The target is bacterial dTTP/UTP pyrophosphatase.

Target sequence: MENQLILASSSPRRQELLKQVKIPFTVRIPAVDESLNKTLDPHEKVAQLALLKGRHVMIENEKEVVLAADTIVAFQNRIFEKPENKEEAKEMITALSGKVHEVYTGVVIKSNQKERVFVEKTEVEFWQLHDEEINSYISSDEPYDKAGGYGIQSIGSMFVKGIKGDYYNVVGLPVSWVVRELQKFLVYPDF

Starting minibinder sequence: QEEERLAESAERRFELLREEFSGEEHREEIEEAEESLRRFLQGEDDEVELSVGNKSFVFRSPAAR

This is the structural model for those sequences.
């Protein structure tokens, strides 16, 4: 009576979060061009990008359920995507230094019968950062596959003074809400 | 400000649902979604699910998060 979860994401962090809650899944990566989305509102943008990814993964039988997500960092009416180079990463981390910024994750869950969309927001406060620690961080490989140029789980964890909201949302998936929504699609933890 | 942007997003999603599911068979679902949206926008509910046909959008107010 259980359905099969298809994760429409190559993100190692999202895969690890689903493994953490013992939800079996397979990966099927959509071929989409996210750069065409010009939406300025963070909430709307992550919803639209998650929808784009989810709708470009074909359901191959009636038991398949597709999970897609998109995560962005926003501060002062600016959306922070993945930095393309060291200079951009430094500019992003410096802008967030000593400030409270927002992390949005849009989530889409769909089957042949229904499609559900939701968005989670978490506030993240950074310590005031010195140039030396920023320079060391951006010289690592960590910034360049993460929105806002940082990740909360590894080296970037040292920047975070505190959060308000769901921690796992900042990692890449609001996993407890996702688990509750997946139950509506007959997808369950296996433990 | 965040509440205002969230309200605009929820209203836009409702309009898209109404446009996509314009047939008479969806009229009751549209009316129910519209009433649910009204309660959410007026602060009577801190969460709304806009469901018509096979599509649902869930919004939660900032205070609920």
């Amino acid at each position: 009576m259980e359905n099969q979860l298809i994760l429409a994401s190559s993100s190692p962090r999202r895969q690890e979060l689903l493994k953490q809650v013992k939800i079996p899944f397979t990966v099927r990566i959509p071929a989409v061009d996210e750069s065409l989305n010009k939406t300025l509102d963070p909430h709307e943008k992550v919803a639209q990008l998650a929808l784009l990814k989810g709708r470009h993964v074909m359901i191959e039988n009636e038991k398949e359920v597709v999970l897609a997500a998109d995560t962005i960092v926003a501060f002062q009416n600016r959306i922070f995507e993945k930095p393309e180079n060291k200079e951009e990463a430094k500019e992003m981390i410096t802008a967030l230094s000593g400030k409270v910024h927002e992390v949005y994750t849009g989530v889409v869950i769909k089957s042949n019968q229904k499609e559900r969309v939701f968005v989670e927001k978490t506030e993240v406060e950074f310590w005031q950062l010195h140039d030396e620690e920023i320079n060391s961080y951006i010289s690592s490989d960590e910034p360049y596959d993460k929105a806002g140029g940082y990740g909360i789980q590894s080296i970037g964890s040292m920047f975070v003074k505190g959060i308000k909201g769901d921690y796992y949302n900042v990692v890449g998936l609001p996993v407890s809400w996702v688990v509750r929504e997946l139950q509506k699609f007959l997808v369950y933890p296996d433990f | 400000q965040e509440e205002e942007r969230l309200a605009e997003s929820a209203e836009r999603r409702f309009e898209l649902l109404r446009e996509e599911f314009s047939g008479e068979e969806h009229r009751e679902e549209i009316e129910e979604a519209e009433e649910s949206l009204r309660r959410f926008l007026q602060g009577e509910d801190d969460e709304v699910e806009l469901s018509v046909g096979n599509k649902s959008f869930v919004f939660r107010s900032p205070a609920a998060r």

All structures and outcomes here are computed predictions, not laboratory measurements.

## Variant 1

The binder receives glutamine in place of Ser9, which hydrogen-bonds to target Glu44, and tyrosine in place of Arg60, which rests against target Trp177. The variant scores far below the starting sequence, which remains the working design until a variant surpasses it. No reliable binding arrangement emerges, so contacts cannot show which substitution is responsible.

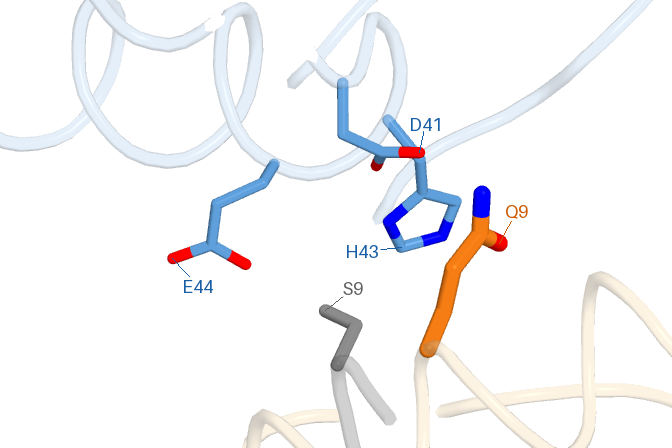
Glutamine in place of Ser9 near target Asp41, His43 and Glu44, with the old side chain gray, the new one orange and target residues blue. Dashes in these pictures mark polar contacts in a single prediction; the discussion ignores those that don't recur across predictions.

## Variant 2

Asparagine in place of Ser56 and phenylalanine in place of Val58 alter the binder's second strand, where the backbone pairs with target Glu115 and Val117. The result is a much poorer predicted binder. The pairing survives, Asn56 hydrogen-bonds to target Arg116, and Phe58 meets target Phe118 and Trp177. Binder Arg65 approaches target Lys121, possibly adding repulsion, but the contacts do not readily explain so large a drop.

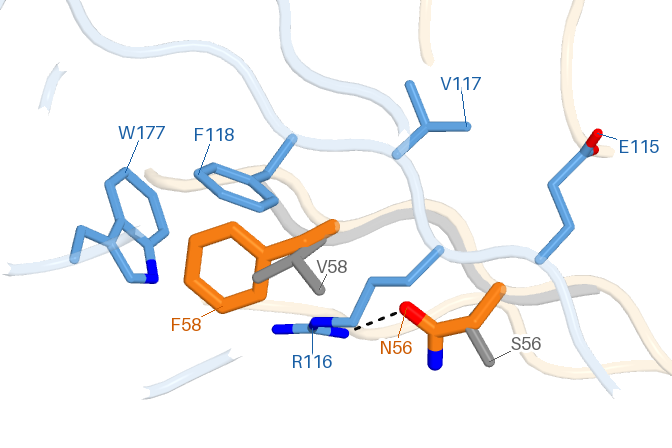
Asparagine in place of Ser56 and phenylalanine in place of Val58, with target Arg116, Phe118 and Trp177.

## Variant 3

This variant has tryptophan in place of Ser56, which lies against target Arg116, and methionine in place of Arg60, the partner of target Trp177. It is far inferior by the score and cannot be placed with confidence. An indole may be too bulky beside the paired strands, although losing Arg60 could also matter.

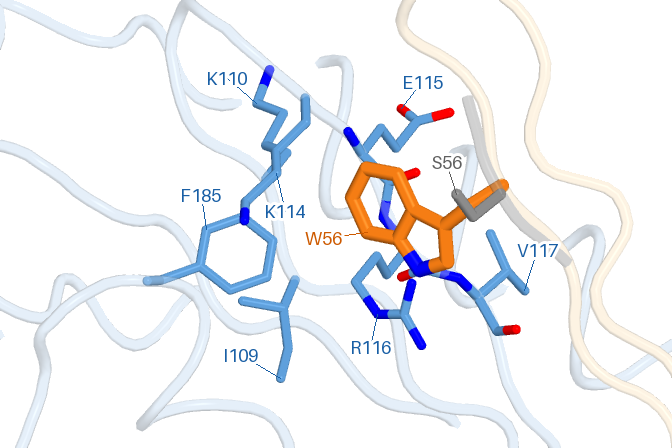
Tryptophan in place of Ser56, overlaid on the working design's pose near target Glu115, Arg116 and Val117.

## Variant 4

In the first helix, isoleucine in place of Arg5 and tyrosine in place of Arg13 replace residues that form salt bridges with target Asp41 and Glu44, respectively. The pair is predicted to impair binding. Ile5 only grazes the target, while Tyr13 lies against Glu44 and hydrogen-bonds to its backbone. These neutral contacts probably compensate poorly for charge pairing on an acidic patch.

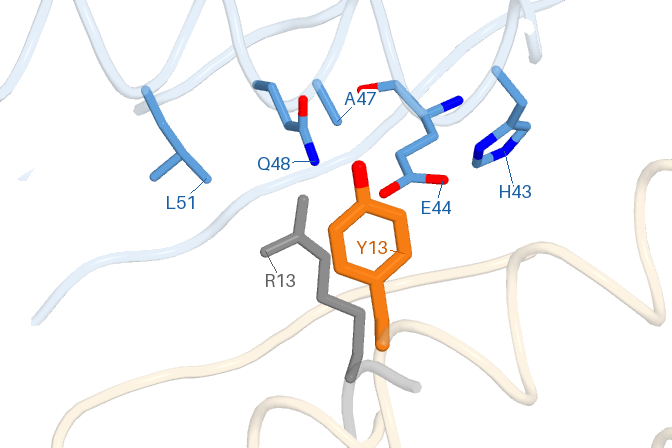
Tyrosine in place of Arg13, near target Glu44, Ala47 and Gln48.

## Variant 5

Glutamine in place of Arg13 changes the same partner of target Glu44, and lysine in place of Phe57 changes a ring seated on target Leu51 and Val117. The variant scores below the working design. Gln13 finds no lasting contact, and Lys57 merely brushes Val117. Losing a salt bridge and putting a charge on a nonpolar surface are both plausible costs.

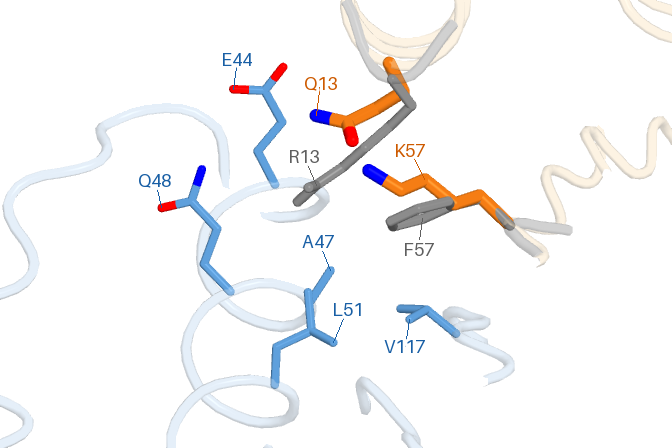
Glutamine in place of Arg13 and lysine in place of Phe57, with target Glu44, Leu51 and Val117.

## Variant 6

The binder takes glutamate in place of Arg5, which pairs with target Asp41, and threonine in place of Ser56, beside target Arg116. Predicted binding is essentially unchanged, and neither substitution is kept. Glu5 hydrogen-bonds to target Tyr104, and Thr56 preserves the serine's contacts. Binder Arg12 picks up a salt bridge to Asp41, which may cushion the charge reversal.

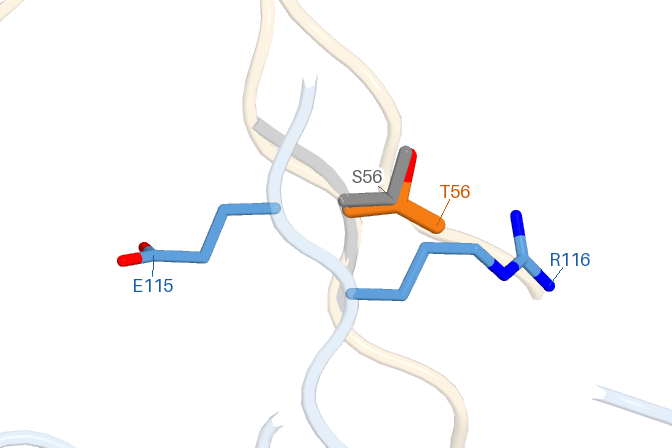
Threonine in place of Ser56, beside target Glu115 and Arg116.

## Variant 7

Isoleucine in place of Phe57, which covers target Leu51 and Val117, accompanies phenylalanine in place of Arg65, which pairs with target Glu120. This is a poorer predicted binder. Ile57 retains only Val117, and Phe65 settles against target Lys164. Reduced nonpolar coverage, the missing salt bridge or both could be responsible.

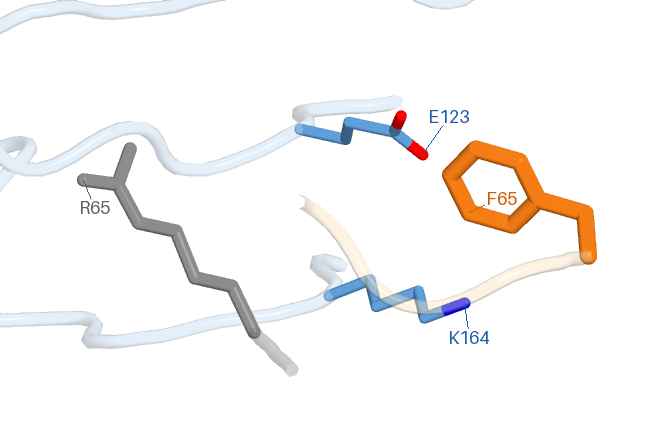
Phenylalanine in place of Arg65 near target Glu123 and Lys164, with the old binder overlaid on the new pose.

## Variant 8

Here the binder has glutamine in place of Leu16, which has no persistent target contact, and isoleucine in place of Val58, whose backbone bonds to target Val117. The variant is superior by the score and becomes the working design. Ile58 keeps that bond and adds packing against target Arg116, while Gln16 remains unengaged and binder Phe57 slips off target Leu51. A slightly larger branched side chain may fit better while still suiting a strand, but neither substitution is tested alone.

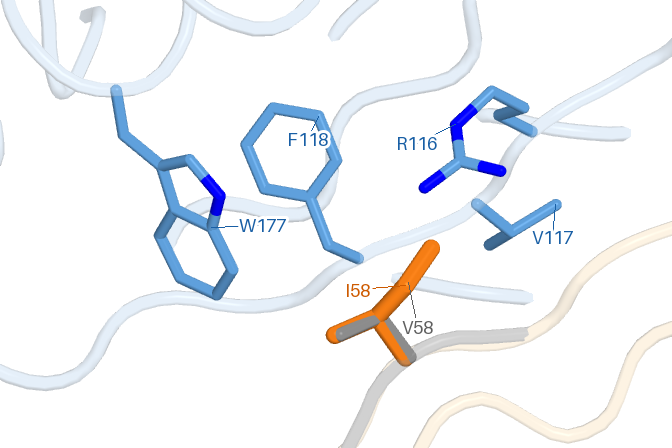
Isoleucine in place of Val58, with target Arg116, Val117, Phe118 and Trp177.

## Variant 9

Tryptophan in place of Ser56 and isoleucine in place of Phe57 alter neighbors that touch target Arg116 and Val117. Together they are predicted to impair binding severely, leaving no dependable model of the complex. The parallel with variant 3 suggests that binder position 56 has little room for tryptophan.

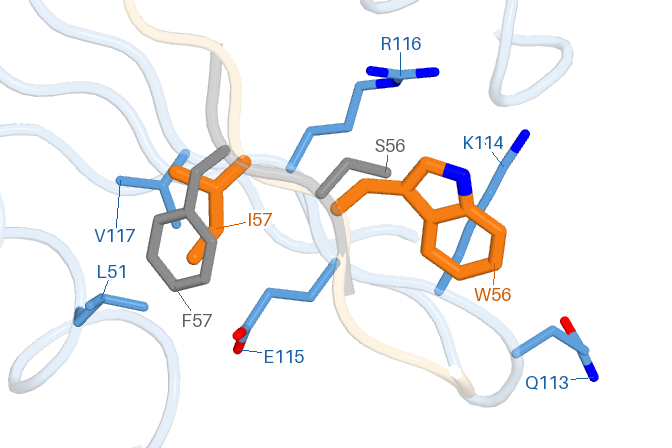
Tryptophan in place of Ser56 and isoleucine in place of Phe57, near target Leu51, Arg116 and Val117.

## Variant 10

Aspartate in place of Glu2 shortens a residue that packs and pairs with target Lys121, and methionine in place of Phe57 alters the contact with target Val117. The variant is inferior by the score. Met57 still touches Val117, and Asp2 keeps the salt bridge without the packing. Binder Ser9 and Arg13 lose their bonds to target Glu44, and binder Ile58 leaves target Arg116, suggesting an unfavorable shift across the interface.

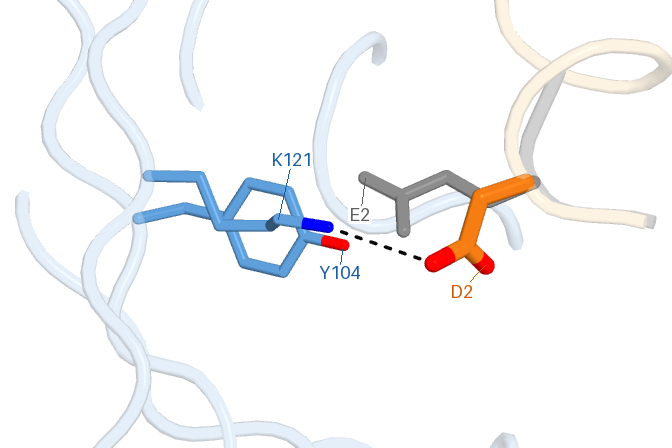
Aspartate in place of Glu2, with target Tyr104 and Lys121.

## Variant 11

Phenylalanine in place of Arg13, the partner of target Glu44, comes with asparagine in place of Phe59, which leans on target His43. The variant scores far below the working design. Its placement is uncertain, perhaps because a charged anchor and an aromatic one disappear together.

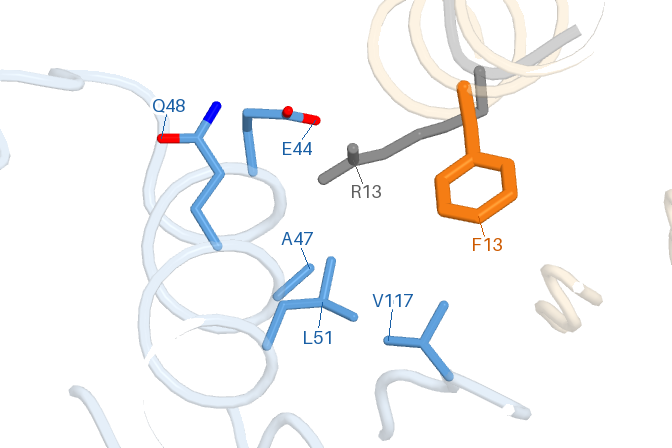
Phenylalanine in place of Arg13, near target Glu44, Gln48 and Leu51.

## Variant 12

Phenylalanine in place of Leu6 and arginine in place of Phe59 both change residues packed against target His43. The result is a far poorer predicted binder, with no convincing docked arrangement. The surroundings of His43 may tolerate added bulk or positive charge badly.

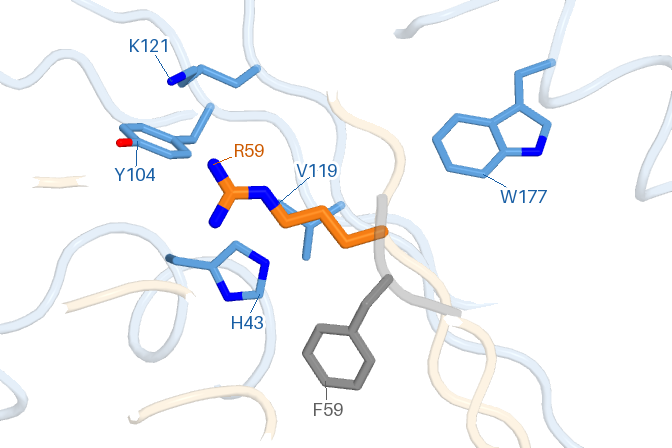
Arginine in place of Phe59, with target His43, Tyr104 and Val119.

## Variant 13

The second strand receives phenylalanine in place of Ile58, which touches target Arg116, and tyrosine in place of Arg60, which now pairs with target Glu120 while resting on target Trp177. The substitutions are predicted to impair binding. Both rings reach Trp177, and Tyr60 hydrogen-bonds to Glu120 and the backbone of target Lys121. These gains apparently fail to offset losing the salt bridge and the Arg116 packing at binder positions 56 and 58.

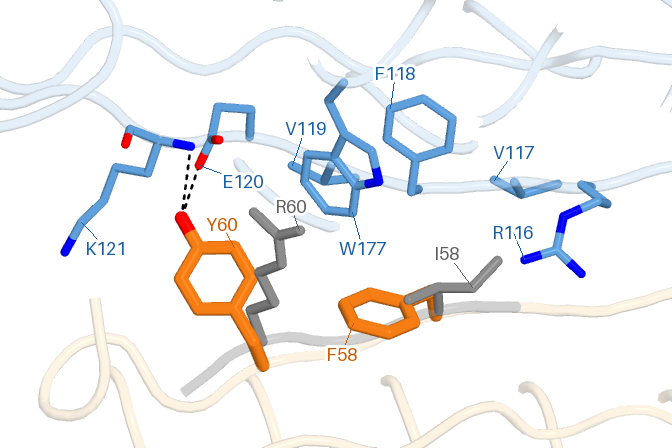
Phenylalanine in place of Ile58 and tyrosine in place of Arg60, with target Arg116, Glu120 and Trp177.

## Variant 14

Alanine in place of Arg5 trims a side chain that engages target Asp41 and Asn77, while threonine in place of Ser9 alters a hydrogen-bond partner of target Glu44. The variant scores below the working design. Ala5 holds no stable contact and Thr9 only skims the surface, so the helix probably loses some hold on the acidic patch.

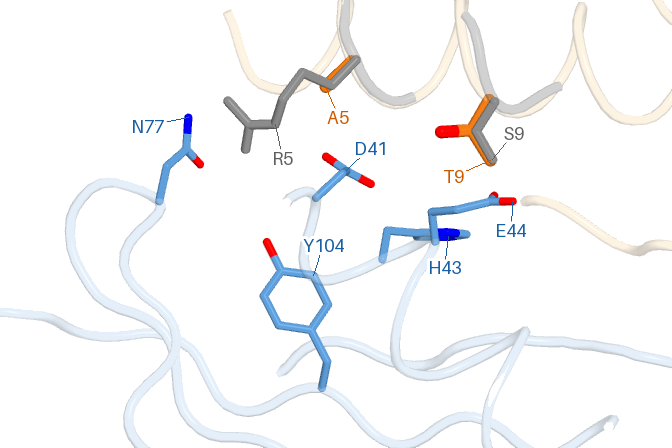
Alanine in place of Arg5 and threonine in place of Ser9, near target Asp41, Glu44 and Asn77.

## Variant 15

The binder takes leucine in place of Lys55, which sits near the similarly charged target Arg55, and threonine in place of Ser56, which pairs with the target strand. This is a better predicted binder and becomes the working design. Leu55 lies against target Glu115, and Thr56 keeps the existing contacts. The helix also rearranges: binder Arg5 trades target Asp41 for Glu102, binder Ser9 takes over from Leu6 against target His43, and binder Gln16 assumes the serine's bond to target Glu44. Relief of repulsion and threonine's preference for strands may both contribute.

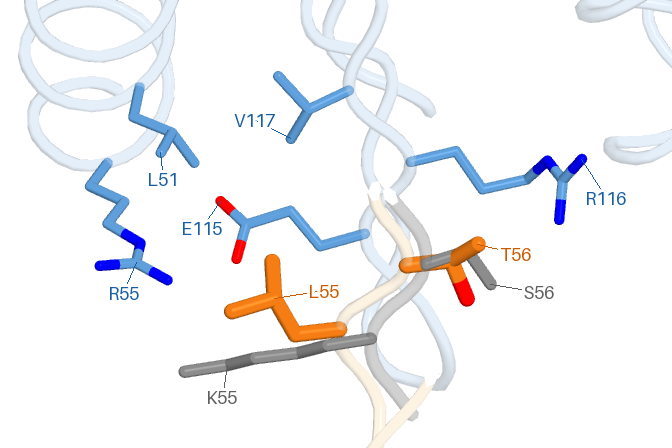
Leucine in place of Lys55 and threonine in place of Ser56, with target Arg55, Glu115 and Arg116.

## Variant 16

Isoleucine in place of Leu6, now only lightly touching target His43, joins glutamate in place of Asn54, which contacts target Gln113 and the backbone of target Glu115. The variant is inferior by the score. Ile6 is disengaged, and Glu54 keeps only the backbone bond. Binder Glu20 gains a salt bridge to target Arg55, but this may not repay losing the Gln113 contact and the bond from binder Gln16 to target Glu44.

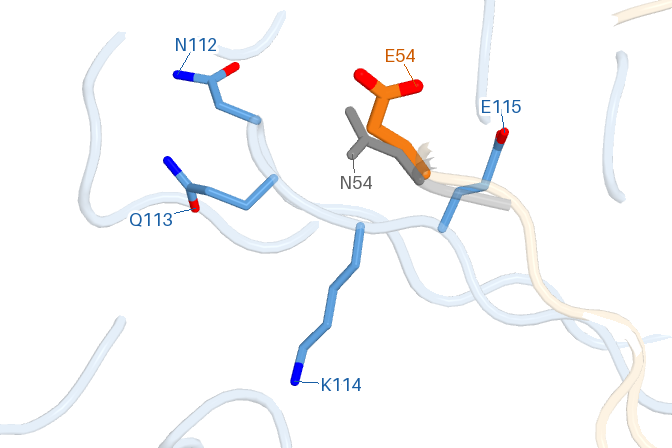
Glutamate in place of Asn54, near target Gln113, Lys114 and Glu115.

## The resulting design

Variant 15 is the best overall, scoring far above the start with a confidently predicted interface. It carries Gln16 and Ile58 from variant 8, together with Leu55 and Thr56.

Final sequence: QEEERLAESAERRFEQLREEFSGEEHREEIEEAEESLRRFLQGEDDEVELSVGNLTFIFRSPAAR

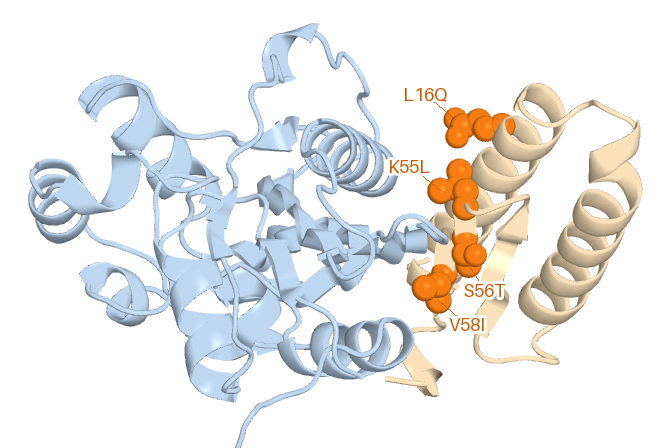
The final complex, with the target pale blue, the binder pale orange and side chains that differ from the start as orange spheres.

## What the predictions favor

Because substitutions come in pairs, preferences at single positions are inferences. The predictions favor backbone pairing from binder positions 54, 56 and 58 to target Glu115 and Val117. Along that stretch they favor asparagine at 54, nonpolar leucine at 55, compact serine or threonine at 56, and branched isoleucine at 58. Phenylalanines at 57 and 59 cover target Leu51, Val117 and His43, while arginines at 60 and 65 meet target Trp177 and Glu120.

On the binder helix, they favor glutamate at 2 opposite target Lys121, with arginines at 5, 12 and 13 and polar residues at 9 and 16 near acidic target Asp41, Glu44 and Glu102. They disfavor combinations that put tryptophan at 56, add aromatic rings at 58 or 60, or replace Arg13, Phe57 or Phe59. Added contacts alone do not ensure better predicted binding, particularly when they displace existing packing or salt bridges.